The surface this nanobody covers is mostly helical: two stretches of helix, one carrying an exposed tryptophan, bordered by loop residues and a glutamate on a strand. It belongs to a DUF503 domain-containing protein from Thermotogota. All the structures and changes in binding described here come from computation, and none has been measured.

Target sequence: MHVGYMTYLLRLYGISSLKEKRAVIKPVLNDLRRKFNASVVETGKHDSKQESEITVCMVANERGELDSLFQSVWQRIIWNGLEVSGEDGEIW

Starting nanobody: DVQLVESGGGLVQPGGSLRLSCAASGFISGIVAMGWFRQAPGKEREFIGAILWLSGKTYYAVSEKGRFTISRDNSKNTLYLQMNSLRPEDTAVYYCAAQALVLGDDVEPELVDYWGQGTLVTVSS

The two are predicted to dock like this:
């Protein structure tokens, strides 16, 4: 049994207020929670209109399964219309 | 609602090229990304790549090795997939898809997937 998290640094375009940012980010958090049955929160860049940090936490029986799941999360974030500019995480 | 219609599929020889088109209509103002997926016989549908609608930036699956190029035309209502150096392993149904941010019943924004019906690409001598 392995536990892992990944923090994705996201770049946002065309956001003119923090209220508008939340309207873009909240559906993405909900989509990732549903799609991956994962714990997902915005963990940084809360005051930025151009960036967000989203952290995803999951558990799996094998380390390779978590690696594949975090790659799938990356693809899903792109599909949700957000540019991923960096990622950092850990698996135990 | 977003409607997606693919075209350009068919039979092509190994080493050949093919260009797929996807025309989008309906509620296109909410689109956040469009992209291509494919499903080979007996396999799960796999992501090929996408274009982010606001920035125009393209992303490809990590496994993609540069033979495929995603673009859009001047109208921005049509998506293309240029496939070069085709191999028998590329035989699949190719799907155009869009992700849109729409208002739900309680005016909460939500992300909705839309899919075309697919176009068959067969690579065989």
């Amino acid at each position: 049994m392995h536990v892992g998290y990944m923090t994705y640094l996201l770049r946002l375009y065309g956001i003119s207020s923090l209220k508008e940012k939340r309207a873009v980010i909240k559906p993405v958090l909900n989509d990732l929670r549903r799609k991956f049955n994962a714990s997902v929160v915005e963990t940084g860049k809360h005051d930025s209109k151009q960036e967000s940090e989203i952290t995803v936490c999951m558990v799996a029986n094998e380390r390779g399964e978590l690696d594949s799941l975090f790659q799938s999360v990356w693809q899903r974030i792109i599909w949700n219309g957000l540019e991923v500019s960096g990622e950092d995480g850990e698996i135990w | 609602d977003v409607q997606l219609v693919e075209s350009g599929g068919g039979l092509v020889q190994p080493g050949g090229s093919l260009r797929l088109s996807c025309a989008a209509s309906g509620f296109i103002s909410g689109i956040v990304a469009m992209g291509w997926f494919r499903q080979a016989p007996g396999k799960e549908r796999e992501f090929i790549g996408a274009i982010l609608w606001l920035s125009g930036k393209t992303y490809y699956a990590v496994s993609e090795k540069g033979r495929f190029t995603i673009s859009r035309d001047n109208s921005k209502n049509t998506l293309y997939l240029q496939m070069n150096s085709l191999r028998p392993e590329d035989t699949a149904v190719y799907y155009c898809a869009a992700q849109a941010l729409v208002l739900g019943d309680d005016v909460e924004p939500e992300l909705v997937d839309y899919w075309g019906q697919g176009t068959l690409v067969t690579v065989s001598s």

Numbering runs sequentially along each chain and follows no antibody scheme. At the start, binder A33, F37, A50, A97 and Q99 surround target W79. CDR2 lies against target Y13, W74, I78, G81 and E83, while CDR3 reaches across to target K26, P27 and V28. Each variant is built on, and compared with, the best design so far, called the parent. Substitutions are always in the binder.

A98->Y changes a CDR3 alanine that only grazes target W79. Computed binding goes up sharply, and this variant becomes the parent. The tyrosine makes no more than the same marginal contact, so the contacts don't explain the gain. An effect on the shape of CDR3 is one possibility.

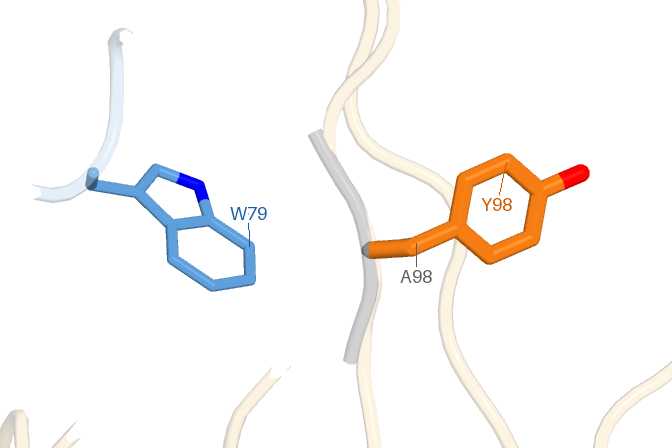
A98->Y beside target W79, with the old side chain in gray, the new one in orange and the target residue in blue. The close-ups each come from a single predicted structure, whose polar contacts are dashed; the text follows the consensus of the predictions, so the two can differ.

In CDR2, L54->G removes a leucine in light contact with target Y13. Predicted affinity falls steeply, so the leucine stays. Glycine has no lasting contact there, and elsewhere binder V32 loses target N80 and binder D113 loses its salt bridge to target R76. Glycine allows much more backbone freedom, so a looser loop may be disturbing the wider fit.

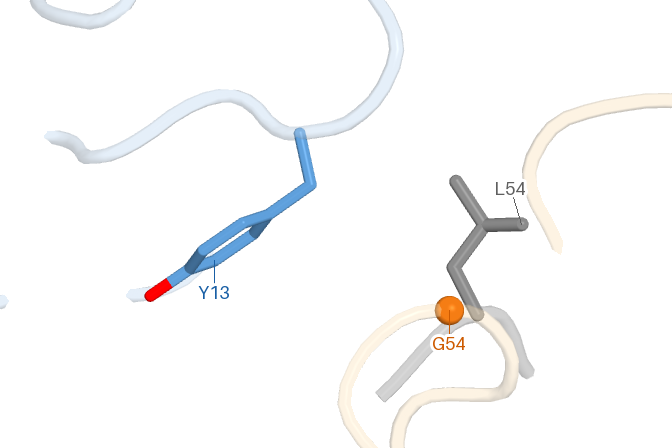
L54->G next to target Y13.

A97->S adds a hydroxyl to a CDR3 alanine that rests against target W79. The variant is expected to be a weaker binder and is dropped. Serine still meets the tryptophan, but binder Q99 no longer packs against target N80. A likely cost is burying a polar group beside the ring, where a plain methyl needs no hydrogen-bond partner.

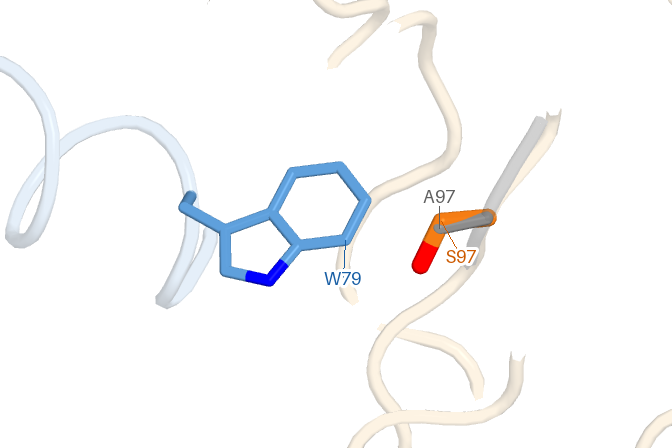
A97->S with target W79.

Q99->R replaces a CDR3 glutamine that lies against target W79 and N80 and hydrogen-bonds to the latter. Predicted affinity rises, and R99 is carried forward. Arginine keeps those interactions and adds a salt bridge to target D31. It also brings positive charge close to target R76, and the bridge from binder D113 to R76 disappears. The new pairing with D31 apparently outweighs both drawbacks.

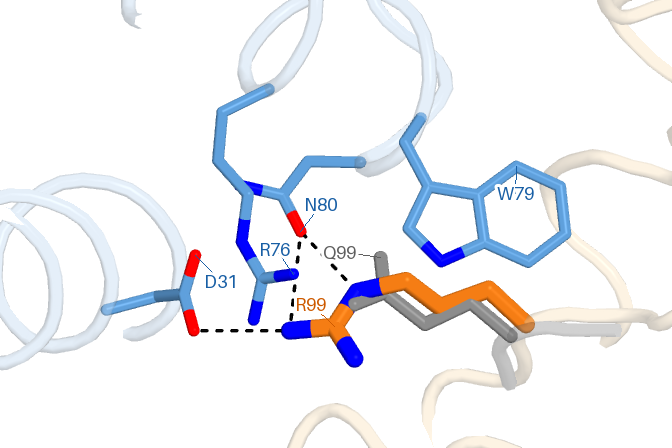
Q99->R among target D31, R76, W79 and N80.

L52->I/Y59->W/R99->G/P109->L alters CDR2 and CDR3 together. In the parent, L52 covers target I78, G81, L82 and E83, Y59 leans on target W74 and I78, R99 engages target D31, W79 and N80, and P109 skims target A23 and P27. Computed binding goes down a long way, and the parent is kept. No reliable bound arrangement emerges, so there are no new contacts to read. Losing the arginine is a plausible cause, but this variant can't separate it from the other substitutions.

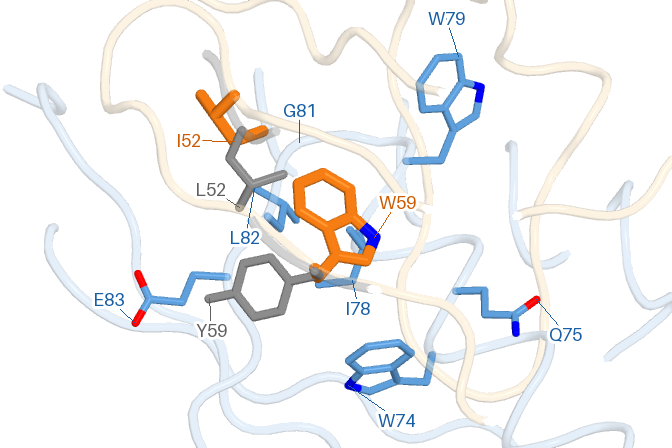
L52->I and Y59->W, overlaid on the parent's pose, near target W74, I78, G81, L82 and E83.

V32->L lengthens a CDR1 side chain that sits against target N80 and G81. Predicted affinity is essentially unchanged, and valine is retained. Leucine touches N80 but not G81. Binder R99 and L111 both stop packing against N80, while L111 picks up target D31. The contacts seem to be redistributed with no net benefit.

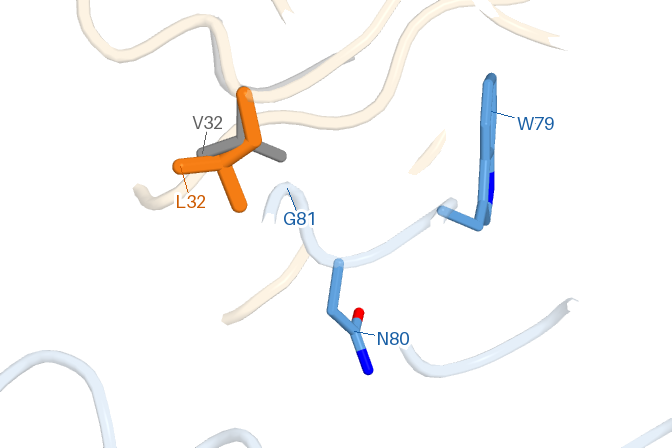
V32->L alongside target W79, N80 and G81.

Next door, A33->F puts an aromatic ring in place of a methyl group that touches target W79. This is expected to be a much weaker binder and is not kept. The nanobody can no longer be placed on the target with confidence. The simplest reading is that phenylalanine occupies space the target's tryptophan needs.

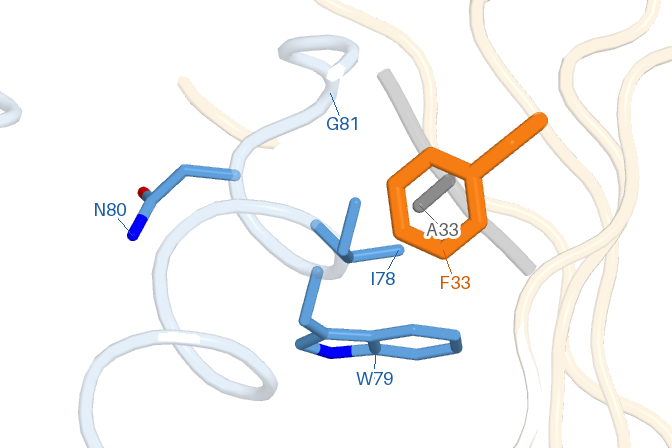
A33->F with target I78, W79, N80 and G81.

L52->I/T58->A/Y98->A/V107->G combines a change to the CDR2 leucine covering target I78, G81, L82 and E83 with three more peripheral ones. Binder T58 and V107 have no persistent target contact, and Y98 only brushes target W79. Computed binding goes up, and all four pass into the new parent, which returns position 98 to alanine.

Isoleucine covers the same residues as leucine, A98 still brushes W79, and A58 and G107 stay off the target. Binder P109 now settles against target A23, while binder K57 and R99 lose packing with target E83 and N80 respectively but keep their polar interactions. A subtle reseating of the loops could be responsible, though no single substitution can take the credit.

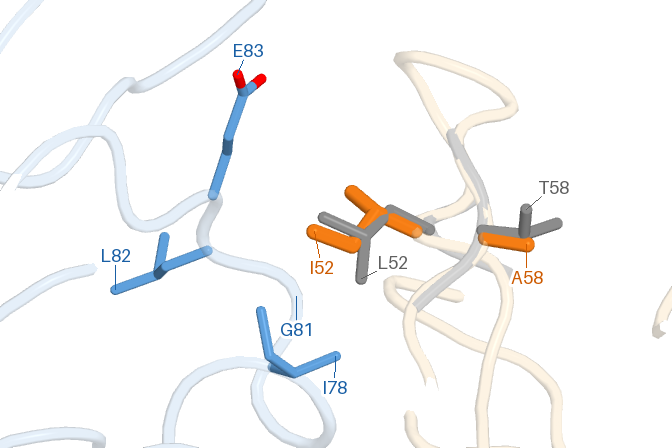
L52->I and T58->A with target I78, G81, L82 and E83.

D113->W exchanges a CDR3 aspartate that both touches and hydrogen-bonds to target W79. Predicted affinity falls, and the aspartate stays. The new tryptophan contacts W79, as does binder F47 now, but the hydrogen bond is gone. Binder L101 also loses target V24, and binder P109 loses target A23. Extra aromatic surface seems a poor trade for a well-placed hydrogen-bond acceptor.

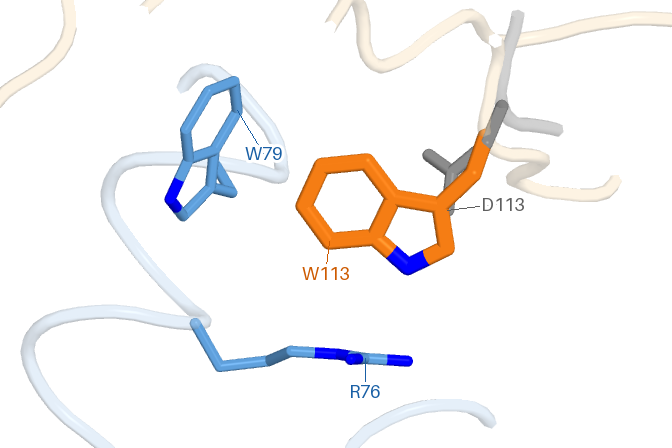
D113->W near target R76 and W79.

A33->L/M34->K/G35->D/L111->H rewrites three consecutive CDR1 residues and one in CDR3. A33 presses on target W79, M34 and G35 only just reach it, and L111 lies across target P27, V28 and N80. The result is expected to be a far weaker binder, with no trustworthy pose, and it is discarded. Added bulk and charge around the tryptophan could be to blame, as could a more polar residue at 111.

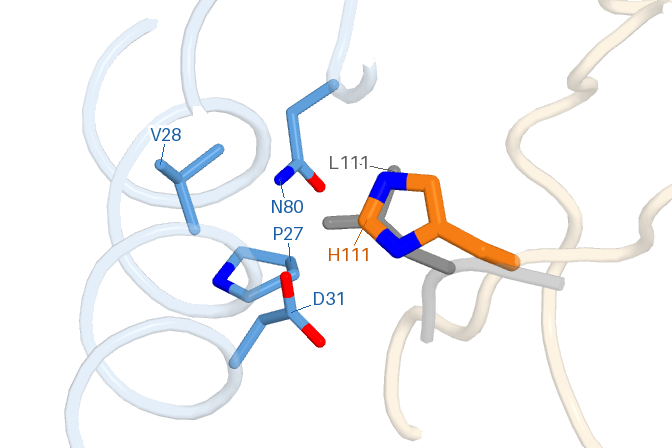
L111->H among target P27, V28, D31 and N80.

Y59->M/A97->L/L101->I/L111->T changes packing residues across the interface. Y59 meets target W74, I78 and E83, A97 meets target W79, L101 meets target V24 and P27, and L111 meets target P27, V28 and N80. Computed binding goes down heavily, leaving the parent in place.

M59 and L97 keep their predecessors' partners, but I101 merely grazes target N80 and T111 has no stable contact. Binder R99 loses its salt bridge and hydrogen bond, and P109 leaves target A23. New packing of binder F47 on target W79 and binder K57 on target E83 doesn't compensate. The pattern suggests that CDR3 has lost its hold on the helix around target P27, although which substitution drives this is unclear.

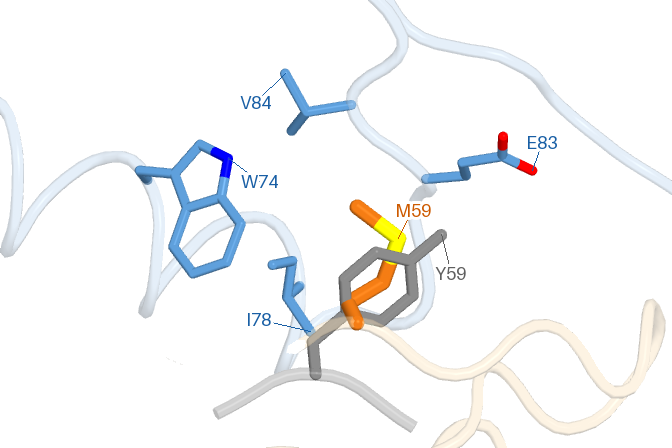
Y59->M with target W74, I78, E83 and V84.

R99->G, on its own, removes the side chain that pairs with target D31, lies on target W79 and hydrogen-bonds to target N80. Predicted affinity falls sharply, so arginine remains. Glycine hardly reaches W79, the binder shifts on the target, and binder L101 and P109 lose their packing against target A23, V24 and P27. The arginine probably anchors this part of CDR3, and glycine's flexibility may add to the damage.

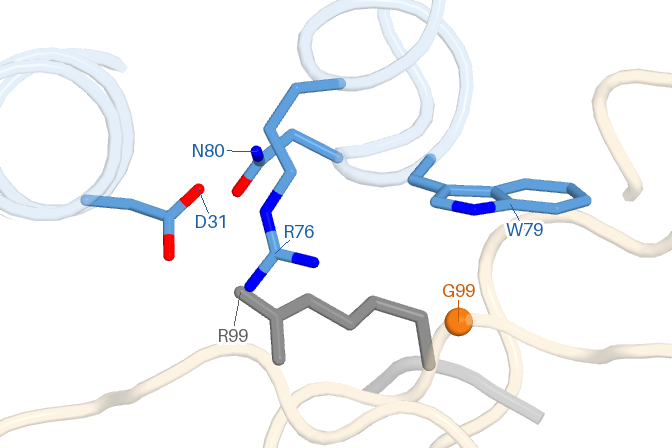
R99->G with target D31, R76, W79 and N80.

I28->T makes a CDR1 residue with no regular target contact smaller and more polar. Computed binding holds about level, and the parent is unchanged. Threonine doesn't engage the target either, which presumably explains the indifference.

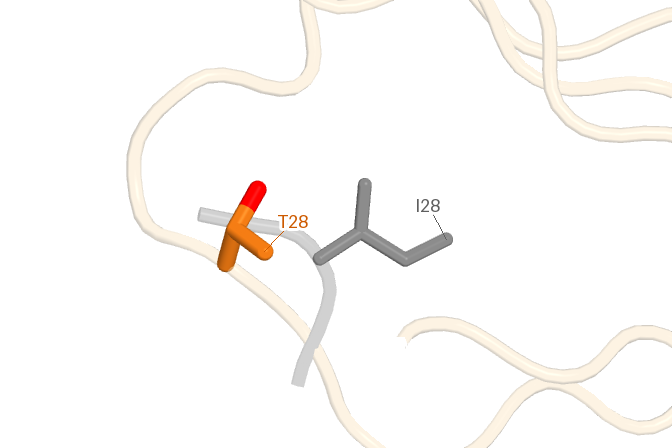
I28->T, with no target residue close enough to be drawn.

M34->E introduces a negative charge at a CDR1 position on the fringe of target W79. Predicted affinity stays about where it was, and the substitution is not adopted. Glutamate has the same faint contact. This side chain usually points into the nanobody's own core, so an unchanged binding prediction doesn't show that the fold would tolerate a charge there.

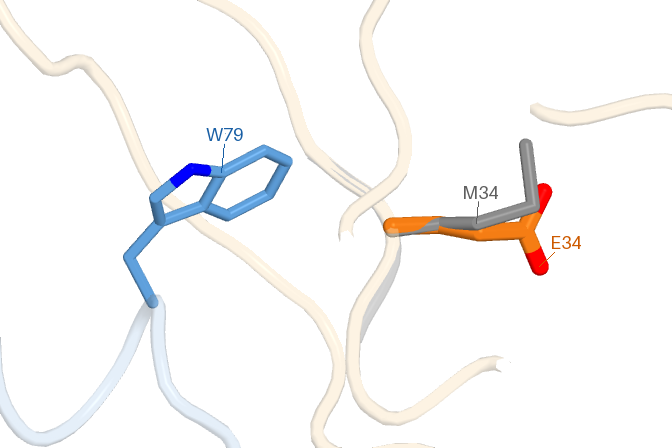
M34->E beside target W79.

A98->Y returns, now on a parent carrying I52, A58, R99 and G107, where the alanine again just brushes target W79. This time the variant is expected to bind about as well as its parent, and alanine stays. Tyrosine's contact remains marginal. The same substitution gave a large predicted gain in the starting design, so its value appears to depend on the surrounding sequence.

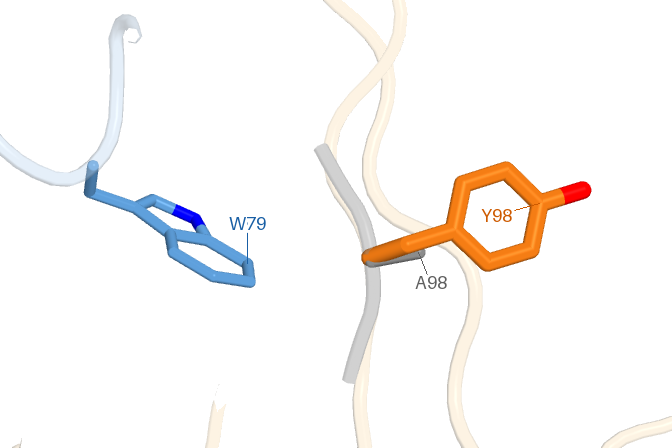
A98->Y next to target W79.

M34->L swaps the methionine at the edge of target W79 for another hydrophobic residue. There is no real change in computed binding, and methionine is kept. Leucine also makes only glancing contact. Taken with the glutamate result, this suggests the interface depends little on the side chain at 34.

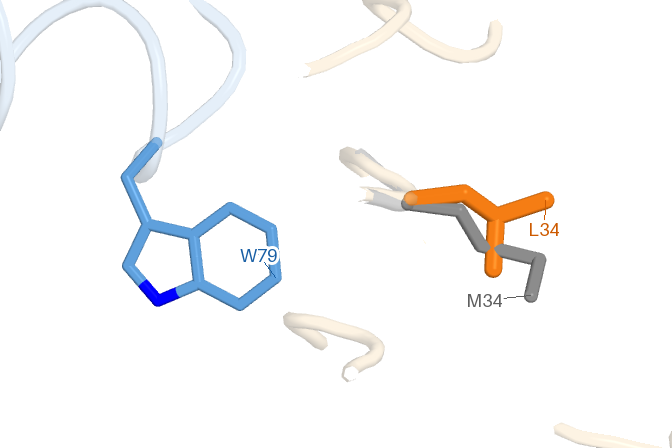
M34->L with target W79.

V32->P/G35->D/R99->K/L111->Y spans CDR1 and CDR3. V32 rests on target N80 and G81, G35 skims target W79, R99 links target D31, W79 and N80, and L111 covers target P27, V28 and N80. Predicted affinity falls by a wide margin, no dependable complex is obtained, and the parent stands. Lysine keeps the charge but lacks arginine's flat hydrogen-bonding group, proline constrains the backbone, aspartate may be buried near W79, and tyrosine adds bulk. Any of these could contribute.

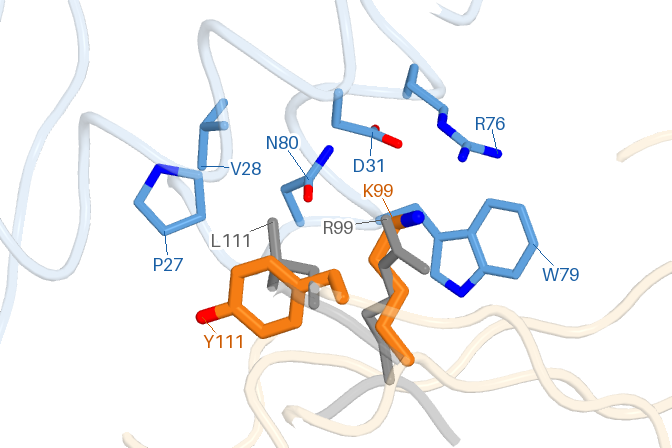
R99->K and L111->Y among target P27, V28, D31, R76, W79 and N80.

V32->E/A33->S/S55->R/Y59->N makes CDR1 and CDR2 more polar. In the parent, V32 contacts target N80 and G81, A33 target W79, S55 target Y13, and Y59 target W74, I78 and E83. The variant is expected to be a much weaker binder and is set aside.

It does form new polar interactions: S33 hydrogen-bonds to the backbone of target W79, and R55 hydrogen-bonds to target Y13 and pairs with target E83. However, E32 scarcely reaches its former partners, N59 keeps only target I78, binder K57 loses its own bridge to E83, and binder L101 loses target V24. The new bonds probably can't repay the lost packing and the cost of stripping water from polar groups.

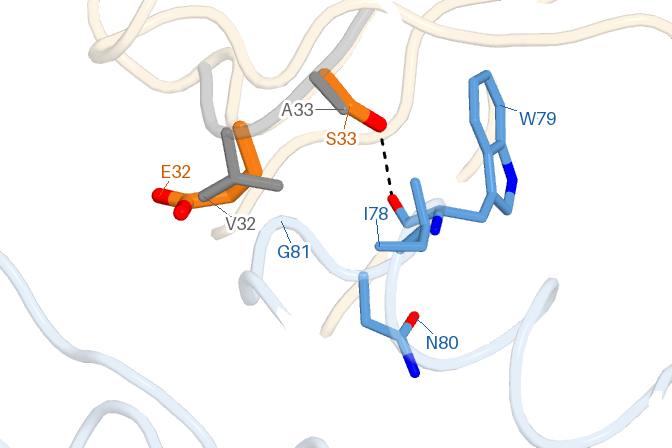
A33->S and V32->E with target I78, W79, N80 and G81.

The best design overall differs from the start by L52->I/T58->A/Q99->R/V107->G. Its predicted affinity is far higher than the starting nanobody's, and its interface is modelled with confidence.

Final nanobody: DVQLVESGGGLVQPGGSLRLSCAASGFISGIVAMGWFRQAPGKEREFIGAIIWLSGKAYYAVSEKGRFTISRDNSKNTLYLQMNSLRPEDTAVYYCAARALVLGDDGEPELVDYWGQGTLVTVSS

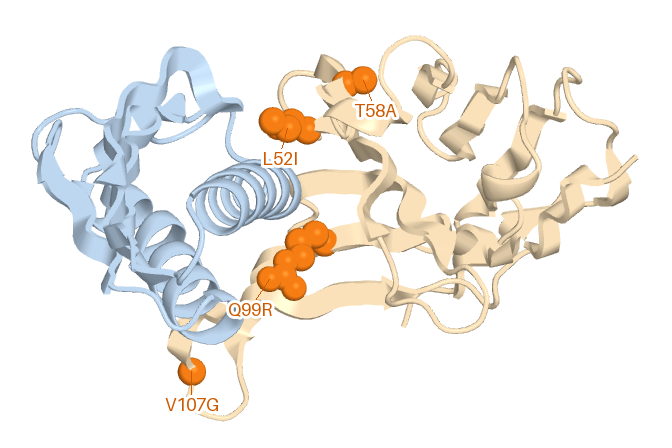
The whole final complex, with the target in pale blue, the binder in pale orange and the side chains that differ from the start as orange spheres.

The predictions favor a binder that encloses target W79 without crowding it. That means small nonpolar residues at binder 33 and 97, alongside F37 and A50, and a hydrogen-bonding aspartate at 113. Arginine is the preferred residue tried at 99, where it lies on the tryptophan and reaches target D31 and N80.

On one side of that pocket, the favored design lays leucines 101 and 111 and proline 109 on the nonpolar patch formed by target A23, V24, P27 and V28. On the other, it has a branched hydrophobic residue at 52 and tyrosine at 59 over target I78, leucine at 54 by target Y13, and lysine at 57 paired with target E83. Of these flanking positions, only 54 is tested by a single substitution, so the other preferences are less certain. Binder 28 and 34 tolerate the single substitutions tried, 32 accepts leucine, and the effect of tyrosine at 98 depends on context.

The predictions argue against bulk at 33, a hydroxyl at 97, tryptophan at 113, glycine at 54 or 99, and combinations that trade hydrophobic packing for polar or charged groups.